# A nanobody against a MarR-family regulator

The target was a DNA-binding transcriptional regulator of the MarR family, from Actinomycetes. The modelled site ran across its strands, loops and neighbouring helices, mixing acidic and basic side chains with a few nonpolar ones.

Target sequence: MPAAKISQNTAPQSQPARSGPAQPRTQAGLASSLRIAVGRLNRRIRNQREDDALTLNQLSALGILERKGPLPVGELAACERIRPPSMTRIVSGLEELGLAVREPDLDDRRVINVRITEAGKARTAADRKRRDAWLTHKLRDLSPDERERLRAALPVLEKLAGL

Starting nanobody (VHH): QVQLVETGGGLVQPGGSLRLSCAASGFIFSSDYMGWARQVPGKGLEWVSYIGKGDYTKYQSSVKGRFTISRDNAKSTVYLQMNSLKPEDTAVYYCARFTVPPGATTWDDLQIYWGQGTQVTVSS

Folding the sequences together gives this model.
Amino acid sequence: MPAAKISQNTAPQSQPARSGPAQPRTQAGLASSLRIAVGRLNRRIRNQREDDALTLNQLSALGILERKGPLPVGELAACERIRPPSMTRIVSGLEELGLAVREPDLDDRRVINVRITEAGKARTAADRKRRDAWLTHKLRDLSPDERERLRAALPVLEKLAGL
Amino acid sequence: QVQLVETGGGLVQPGGSLRLSCAASGFIFSSDYMGWARQVPGKGLEWVSYIGKGDYTKYQSSVKGRFTISRDNAKSTVYLQMNSLKPEDTAVYYCARFTVPPGATTWDDLQIYWGQGTQVTVSS
Repeated sequence: MPAAKISQNTAPQSQPARSGPAQPRTQAGLASSLRIAVGRLNRRIRNQREDDALTLNQLSALGILERKGPLPVGELAACERIRPPSMTRIVSGLEELGLAVREPDLDDRRVINVRITEAGKARTAADRKRRDAWLTHKLRDLSPDERERLRAALPVLEKLAGL
Repeated sequence: QVQLVETGGGLVQPGGSLRLSCAASGFIFSSDYMGWARQVPGKGLEWVSYIGKGDYTKYQSSVKGRFTISRDNAKSTVYLQMNSLKPEDTAVYYCARFTVPPGATTWDDLQIYWGQGTQVTVSS
């Protein structure tokens, strides 16, 4: 039975959390905990959108184009593990916004590539800055040791994500 | 009507240089793709280079580093500076103007306007 009691008439007390921060010791337990934690964190980061924010698929496509350079729609779709017609609609929306363009490939006449524009780069940078600012603020609530553990975990998370 | 007139072709020895010019009229020059294609004798047309919105440039792999495309919007002229020329660069060079319509996936989807062509011959 938890007993939350103010130790002084003026000092608040809270009931300790039921589950500790202990890491799961099985692969199945780790997988479940990781899925939940990552999902919740992602949802909170996503909620830092502006009114006319790009969709997550649009931002992801722009990010890939910025990192990898120009790509055909089919290859871009494969990077996102979605079907080409869906990526075609995403690219068309980006073109209407001036954030991406289609460019003919000079070495293969069967190919038109998609390239991020300077406006597209500026837009992704602005969106990243807003989301990073929120997360930076939340990181201040962590101890230096907790932040270092997150830093050490990044390469592992990137490997799991196929980065 | 769209008109594209190439000049600057000729005979040059291997290792030499030429500068092609293309005078354009009949459209808003700065808003379209402009480029160069070439027809090697006995072969089909192949693209060499183009310049697009914001003066973004692209080059075929075989000419990258040797050729430079540029344009002068005030003169409605696109240029192709060709350095370190090789016999395999021998071709009729055509200036082209094109747009990439929404949904295009291959070159066959493009609308392309061609100039008359200028001969470039690289030989000893």

Every structure and binding outcome here was computed from a modelled interface, and none was measured. Residues are numbered sequentially along each chain, without an antibody scheme. A script chose the swaps, and each candidate was compared with its parent, the best design up to that point. Swaps always refer to the binder, and target residues are marked as such.

## CDR3 and its neighbouring loops

Candidate 1, Y59N+G103E+D108G+L110T, was a predicted regression from its parent, the starting nanobody. It gave up an aromatic ring in CDR2, moved a negative charge along CDR3 and replaced a leucine there with a smaller, polar threonine. Neither design could be placed reliably on the target, so no contact explained the loss.

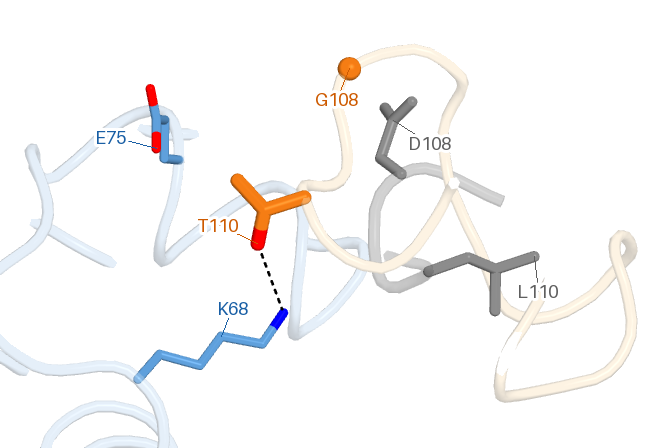
L110T and D108G near target K68 and E75, with the old binder laid onto the new pose; old side chains are gray, new ones orange and target residues blue. Each close-up shows one of several predicted models, with close polar atoms joined by dashes; a bond that most other predictions lack is treated as absent in the text.

Candidate 2, Y56W+F98I+T105Y+D108Y, was expected to bind about as tightly as the parent. It enlarged a CDR2 ring, removed one from CDR3 and added two tyrosines further along that loop. Redistributing aromatic surface in this way still produced no settled binding geometry.

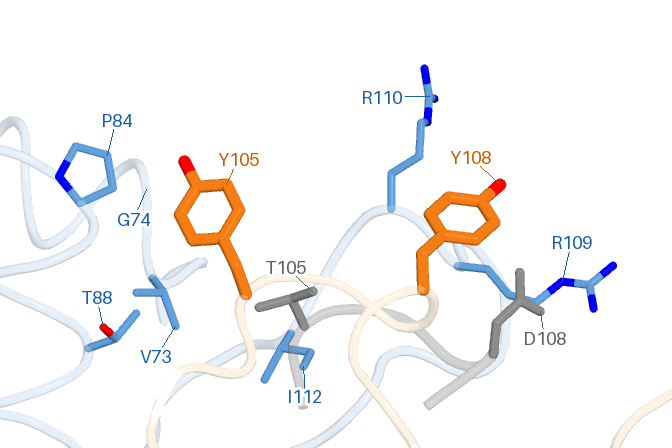
T105Y and D108Y, with target residues including R109, R110 and I112.

Candidate 3, D32Y+P102R, likely left complex formation unaffected, according to the model. The new CDR1 tyrosine found no lasting partner, while the CDR3 arginine formed a salt bridge with E96 on a target helix. The charges were complementary, but the pair of swaps brought no overall gain and was not kept.

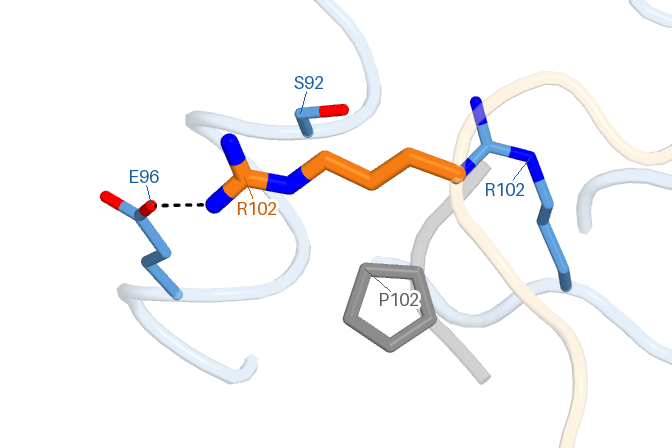
P102R with target S92, E96 and R102.

For candidate 4, our model estimated that K58N+P102R+T106S+W107I did not change binding. The arginine came this time with smaller side chains at one CDR2 and two CDR3 positions. The complex was too uncertain to assign contacts, and the starting nanobody remained the parent.

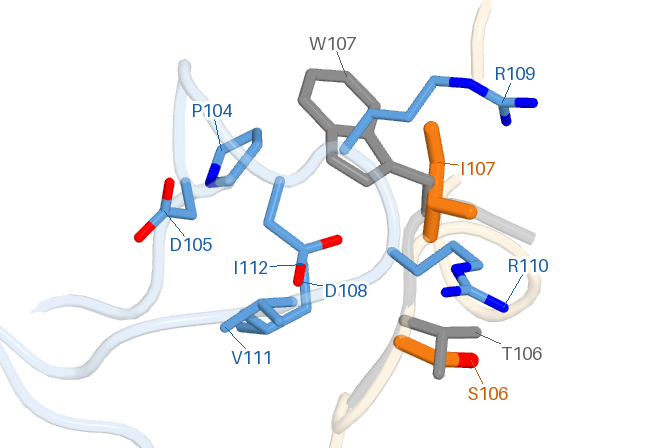
W107I and T106S, with target residues including P104, R109 and R110.

## The charged side chains at target E96 and R115

According to the prediction, G52A+G54D+P102R+I112V made candidate 5 better at holding the target. Unlike its parent, it took up a defined position. In CDR2, D54 supplied a carboxylate where glycine had no side chain and formed a salt bridge with target R115, which A52 also grazed. In CDR3, binder R102 lay against target E96 and paired with its charge, while V112 made no consistent contact.

Matching opposite charges in two places may have fixed the binder's orientation. P102R had appeared twice without a gain, which suggested that its companions mattered, although none was tested alone. All four swaps were carried forward into the new parent.

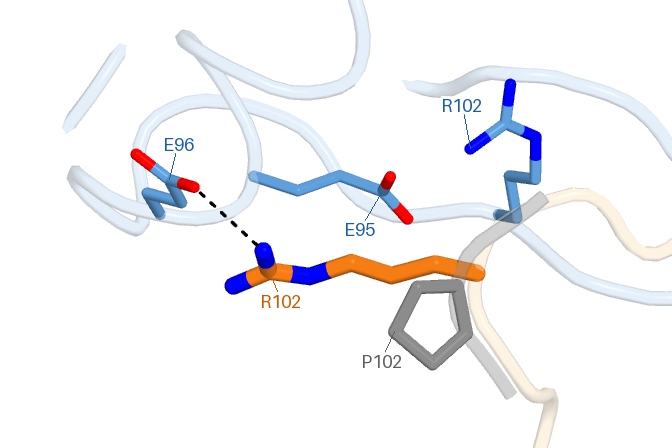
P102R with target E95, E96 and R102.

## The target strand from V101 to P104

Candidate 6, K58F+F98I+V100Y+R102Y, behaved in the model as a severely compromised binder. In the parent, K58 rested against target L106, F98 against target P104 and V100 against target R102, while binder R102 paired with target E96. Tyrosine could not reproduce that salt bridge, and the other swaps reshaped three packing surfaces at once. With no dependable placement for the variant, the loss could not be divided among them.

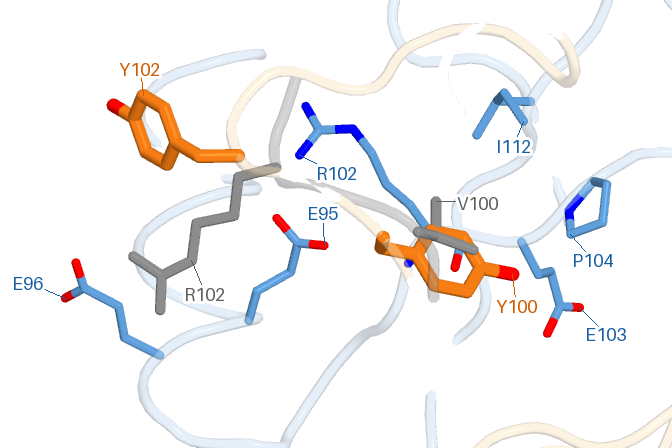
V100Y and R102Y laid onto the parent's pose, near target E95, E96 and R102.

Candidate 7, D54T+Y59R+F98D+V100W, was a large predicted regression from the parent. It removed the charge that paired with target R115 and put a carboxylate where phenylalanine had covered the nonpolar ring of target P104. It also brought a bulky tryptophan to the valine's place beside target R102 and replaced a tyrosine that brushed target L106. Lost charge pairing, lost packing and crowding were all plausible causes, but the new contacts were unresolved.

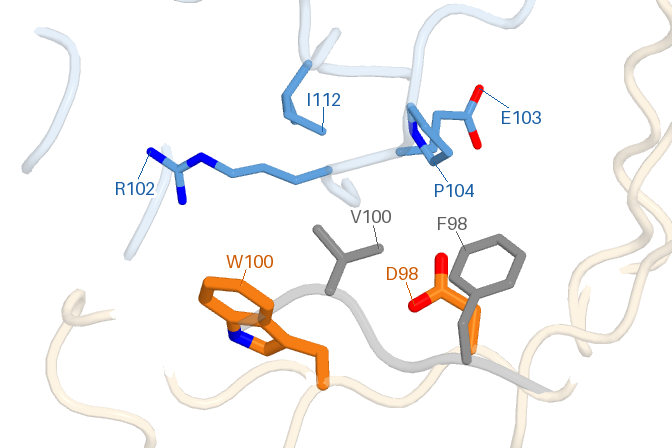
V100W and F98D laid onto the parent's pose, with target R102, E103, P104 and I112.

Candidate 8, Y33K+Y59R+P101I+G103K, was expected to bind less tightly than the parent. Y33 in CDR1 had hydrogen-bonded to the backbone of target R102 and leaned on target E103. The other three positions had only glancing contacts, Y59 with target L106, and P101 and G103 with target R102. The variant had no clear docking position. Losing the Y33 contacts may have hurt, as may adding three positive charges near an arginine-rich surface.

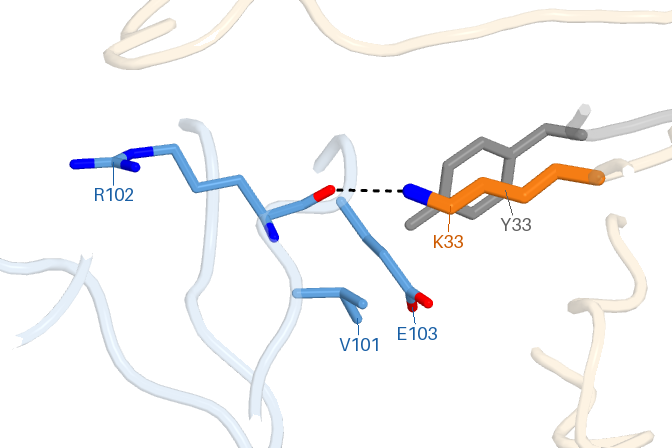
Y33K with target V101, R102 and E103.

## From target E103 into the adjoining loop

Candidate 9, Y50K+A104L+T105M+W107L, was predicted to strongly disfavor complex formation. In the parent, Y50 of CDR2 hydrogen-bonded to target E103 and packed against target E103, P104 and L106, a mixed surface well suited to a ring with a hydroxyl. W107 of CDR3 lay along the target loop at D105, L106, D108 and R109, making hydrogen bonds to its backbone. A104 skimmed target R102 and I112, and T105 shared a main-chain hydrogen bond with target I112. The variant could not be positioned reliably, leaving open which disruption mattered.

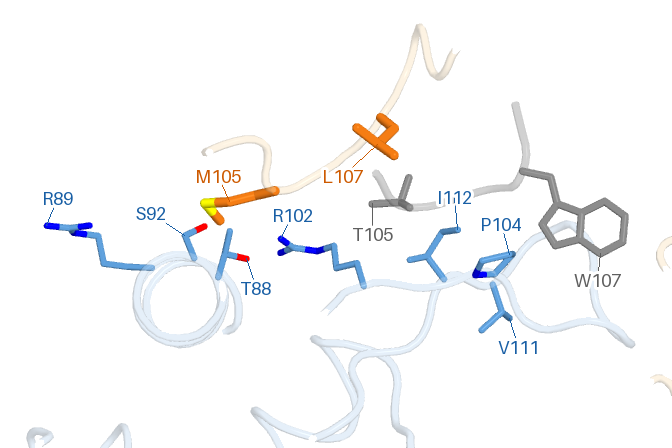
W107L and T105M laid onto the parent's pose, with target residues including P104, V111 and I112.

For candidate 10, our model estimated that Y50H+W107E diminished binding. Histidine kept a ring at position 50 but may have lacked tyrosine's reach toward target E103. Glutamate replaced tryptophan's broad surface with a negative charge near target D105 and D108, where repulsion was possible. Both readings rested on the parent's contacts, since the variant's were uncertain.

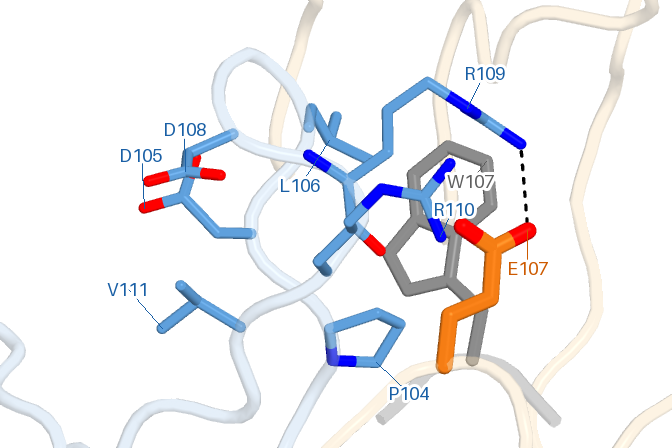
W107E beside the target stretch that includes D105, L106, D108 and R109.

According to the prediction, A104V+W107F made candidate 11 worse at holding the target. Y50 was intact this time, yet the binder still lost its defined placement. Phenylalanine lacks the ring NH that lets tryptophan donate a hydrogen bond, and branched valine needed more room than alanine beside target R102 and I112. Either change could have been responsible.

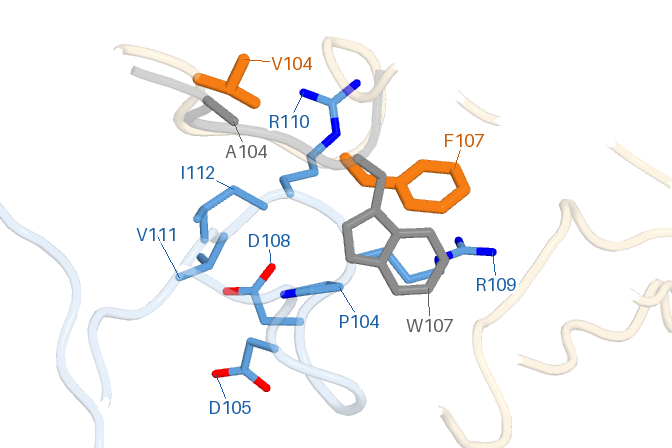
W107F and A104V, with target residues including D105, R109 and I112.

Candidate 12, Y50W+A104D, behaved in the model as a much poorer binder. Tryptophan removed the hydroxyl available to target E103 and enlarged the ring facing target P104 and L106. Aspartate introduced a charge where alanine had lightly met target R102 and I112. No trustworthy geometry emerged even with W107 retained, suggesting that position 50, position 104 or both were sensitive to change.

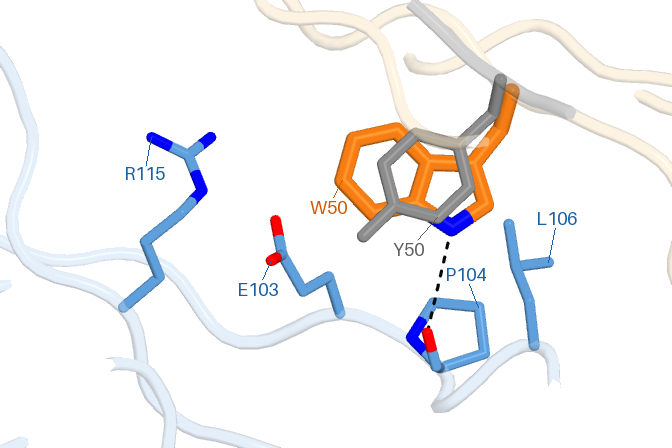
Y50W with target E103, P104, L106 and R115.

Candidate 13, Y50I+Y59V+A104E+W107Y, was a computed regression from the parent. Isoleucine could not make the side-chain hydrogen bond to target E103, valine shortened a residue at the edge of target L106, and glutamate added length and charge at position 104. Tyrosine kept an aromatic ring for the target loop, but the variant's contacts could not be established. Every W107 swap on this parent had come with one at Y50 or A104, so their effects stayed entangled.

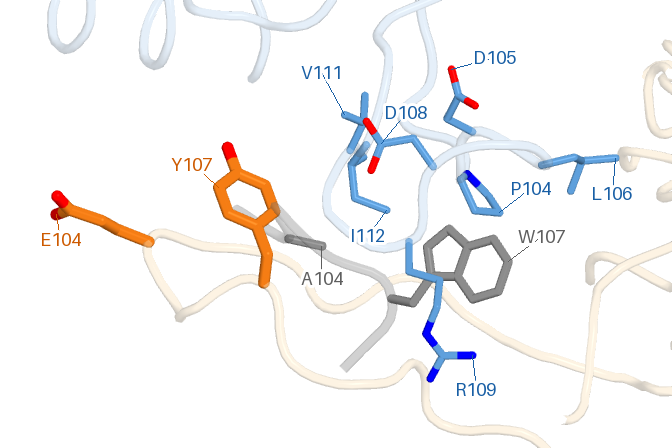
W107Y and A104E laid onto the parent's pose, with target residues including D105, R109 and I112.

## Around target L106, R109 and R110

Candidate 14, K58N+T106S, was predicted to bind far more tightly than the parent. N58 packed against target L106 as the lysine had, and S106 kept the threonine's contact with target R110. Elsewhere, Y33 lost its hydrogen bond to the backbone of target R102, Y56 came away from target E103, and T105 lost its main-chain bond to target I112.

These contacts did not explain so large a gain. Shedding a charge beside a leucine and a methyl group in CDR3 may have let the surfaces settle together more comfortably. Both swaps had also been in candidate 4, with other companions and no benefit, so their value appeared to depend on context. Both were carried forward into the new parent.

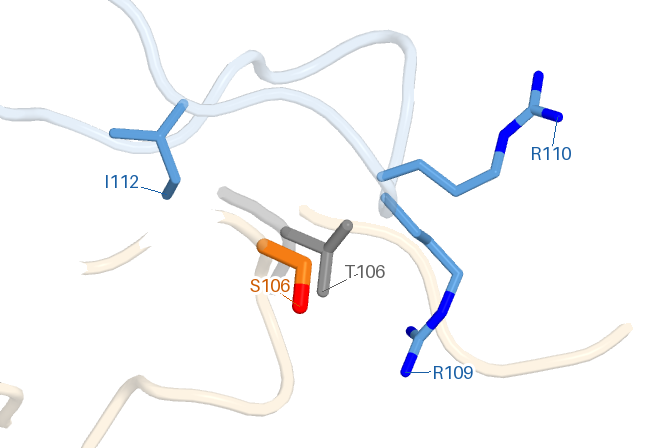
T106S with target R109, R110 and I112.

Candidate 15, D32Y+D55G, likely had no effect on complex formation, as modelled. It removed an acidic side chain from each of CDR1 and CDR2. Neither position engaged the target steadily before or after, which fitted the outcome, and the parent stayed as it was.

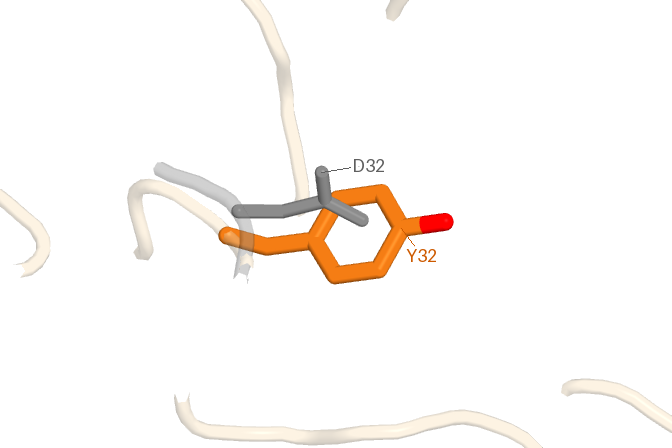
D32Y, with no target residue close enough to be drawn.

For candidate 16, our model estimated that N58W+Y59I+A104W+T105Y sharply diminished binding. N58 had sat against target L106 with Y59 at its fringe, while A104 and T105 had passed lightly over target R102 and the target stretch from R110 to I112. Three compact residues became large aromatics, and the binder no longer docked in a definite way. Crowding was a reasonable inference, since a light contact need not mean spare room.

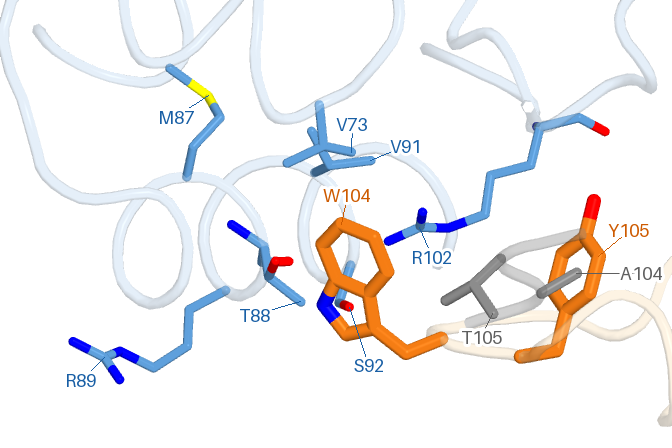
T105Y and A104W laid onto the parent's pose, with target residues including T88, V91, S92 and R102.

According to the prediction, D32Y+K53P+W107G+Q111E made candidate 17 better at holding the target. Positions 32, 53 and 111 had no persistent target contact in either design. Glycine at 107 gave up tryptophan's packing along the target from P104 to R109 and its hydrogen bond to the backbone of target D105, but kept the main-chain bond with target R109.

The large ring was therefore dispensable in this setting, despite its extensive contacts. Glycine's flexibility may have eased the backbone pairing, or proline may have stiffened CDR2 usefully. The contacts did not account for the gain, and no swap was isolated. All four were kept.

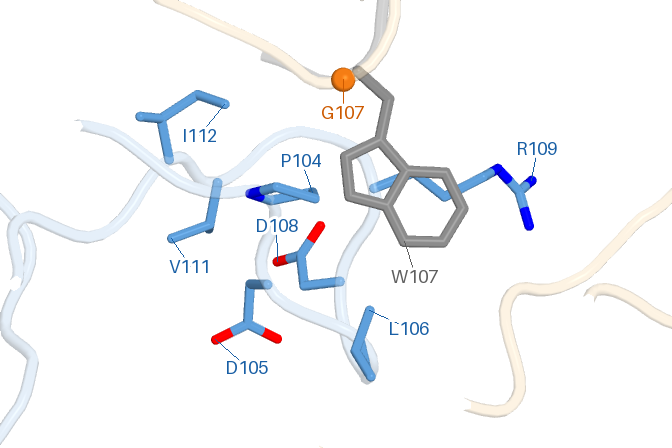
W107G, with target residues including P104, D105, L106, D108 and R109.

## The whole interface

Candidate 17 was the best design overall, carrying D32Y+G52A+K53P+G54D+K58N+P102R+T106S+W107G+Q111E+I112V. It was predicted to bind far better than the starting nanobody, with moderate confidence in its modelled interface.

Final sequence: QVQLVETGGGLVQPGGSLRLSCAASGFIFSSYYMGWARQVPGKGLEWVSYIAPDDYTNYQSSVKGRFTISRDNAKSTVYLQMNSLKPEDTAVYYCARFTVPRGATSGDDLEVYWGQGTQVTVSS

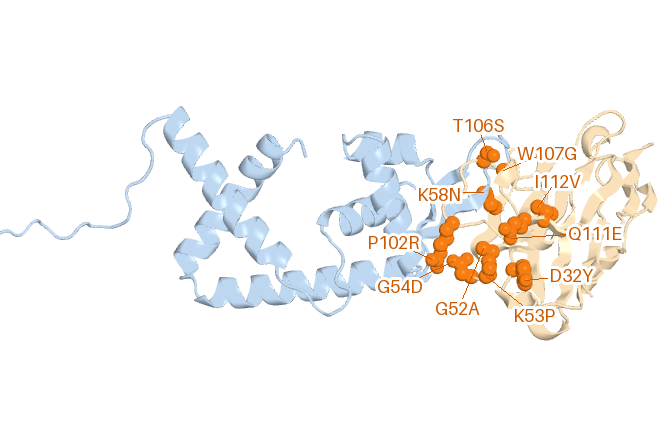
The whole final complex, with the target pale blue, the binder pale orange and side chains that differ from the start as orange spheres.

The predictions favored a binder that covered target E103, P104 and L106 with aromatic and nonpolar side chains. Tyrosines at 33 and 50 both packed against and hydrogen-bonded to target E103. Y50, F98 and L110 covered target P104, while Y50, framework W47 and a compact, neutral N58 met target L106. Around this core, the favored design placed an acid at 54 and a tyrosine at 56 against target R115, a valine at 100 against target R102, and an arginine at 102 against target E96, although that last contact ended as packing without the earlier salt bridge.

In CDR3, the predictions favored small residues that let the main chain approach. The backbones of G103, A104 and G107 hydrogen-bonded to target E95, R102 and R109 respectively, and S106 rested on target R110. The framework added hydrogen bonds from L45 to target R109 and from S61 to target D107.

The predictions disfavored candidates that replaced Y50, enlarged A104, put large aromatics at 58 or 100, or removed F98 or the charges at 54 and 102 once those contacts had formed. Because the swaps always came in groups, these are patterns to avoid, and the cost of each one alone remained unknown.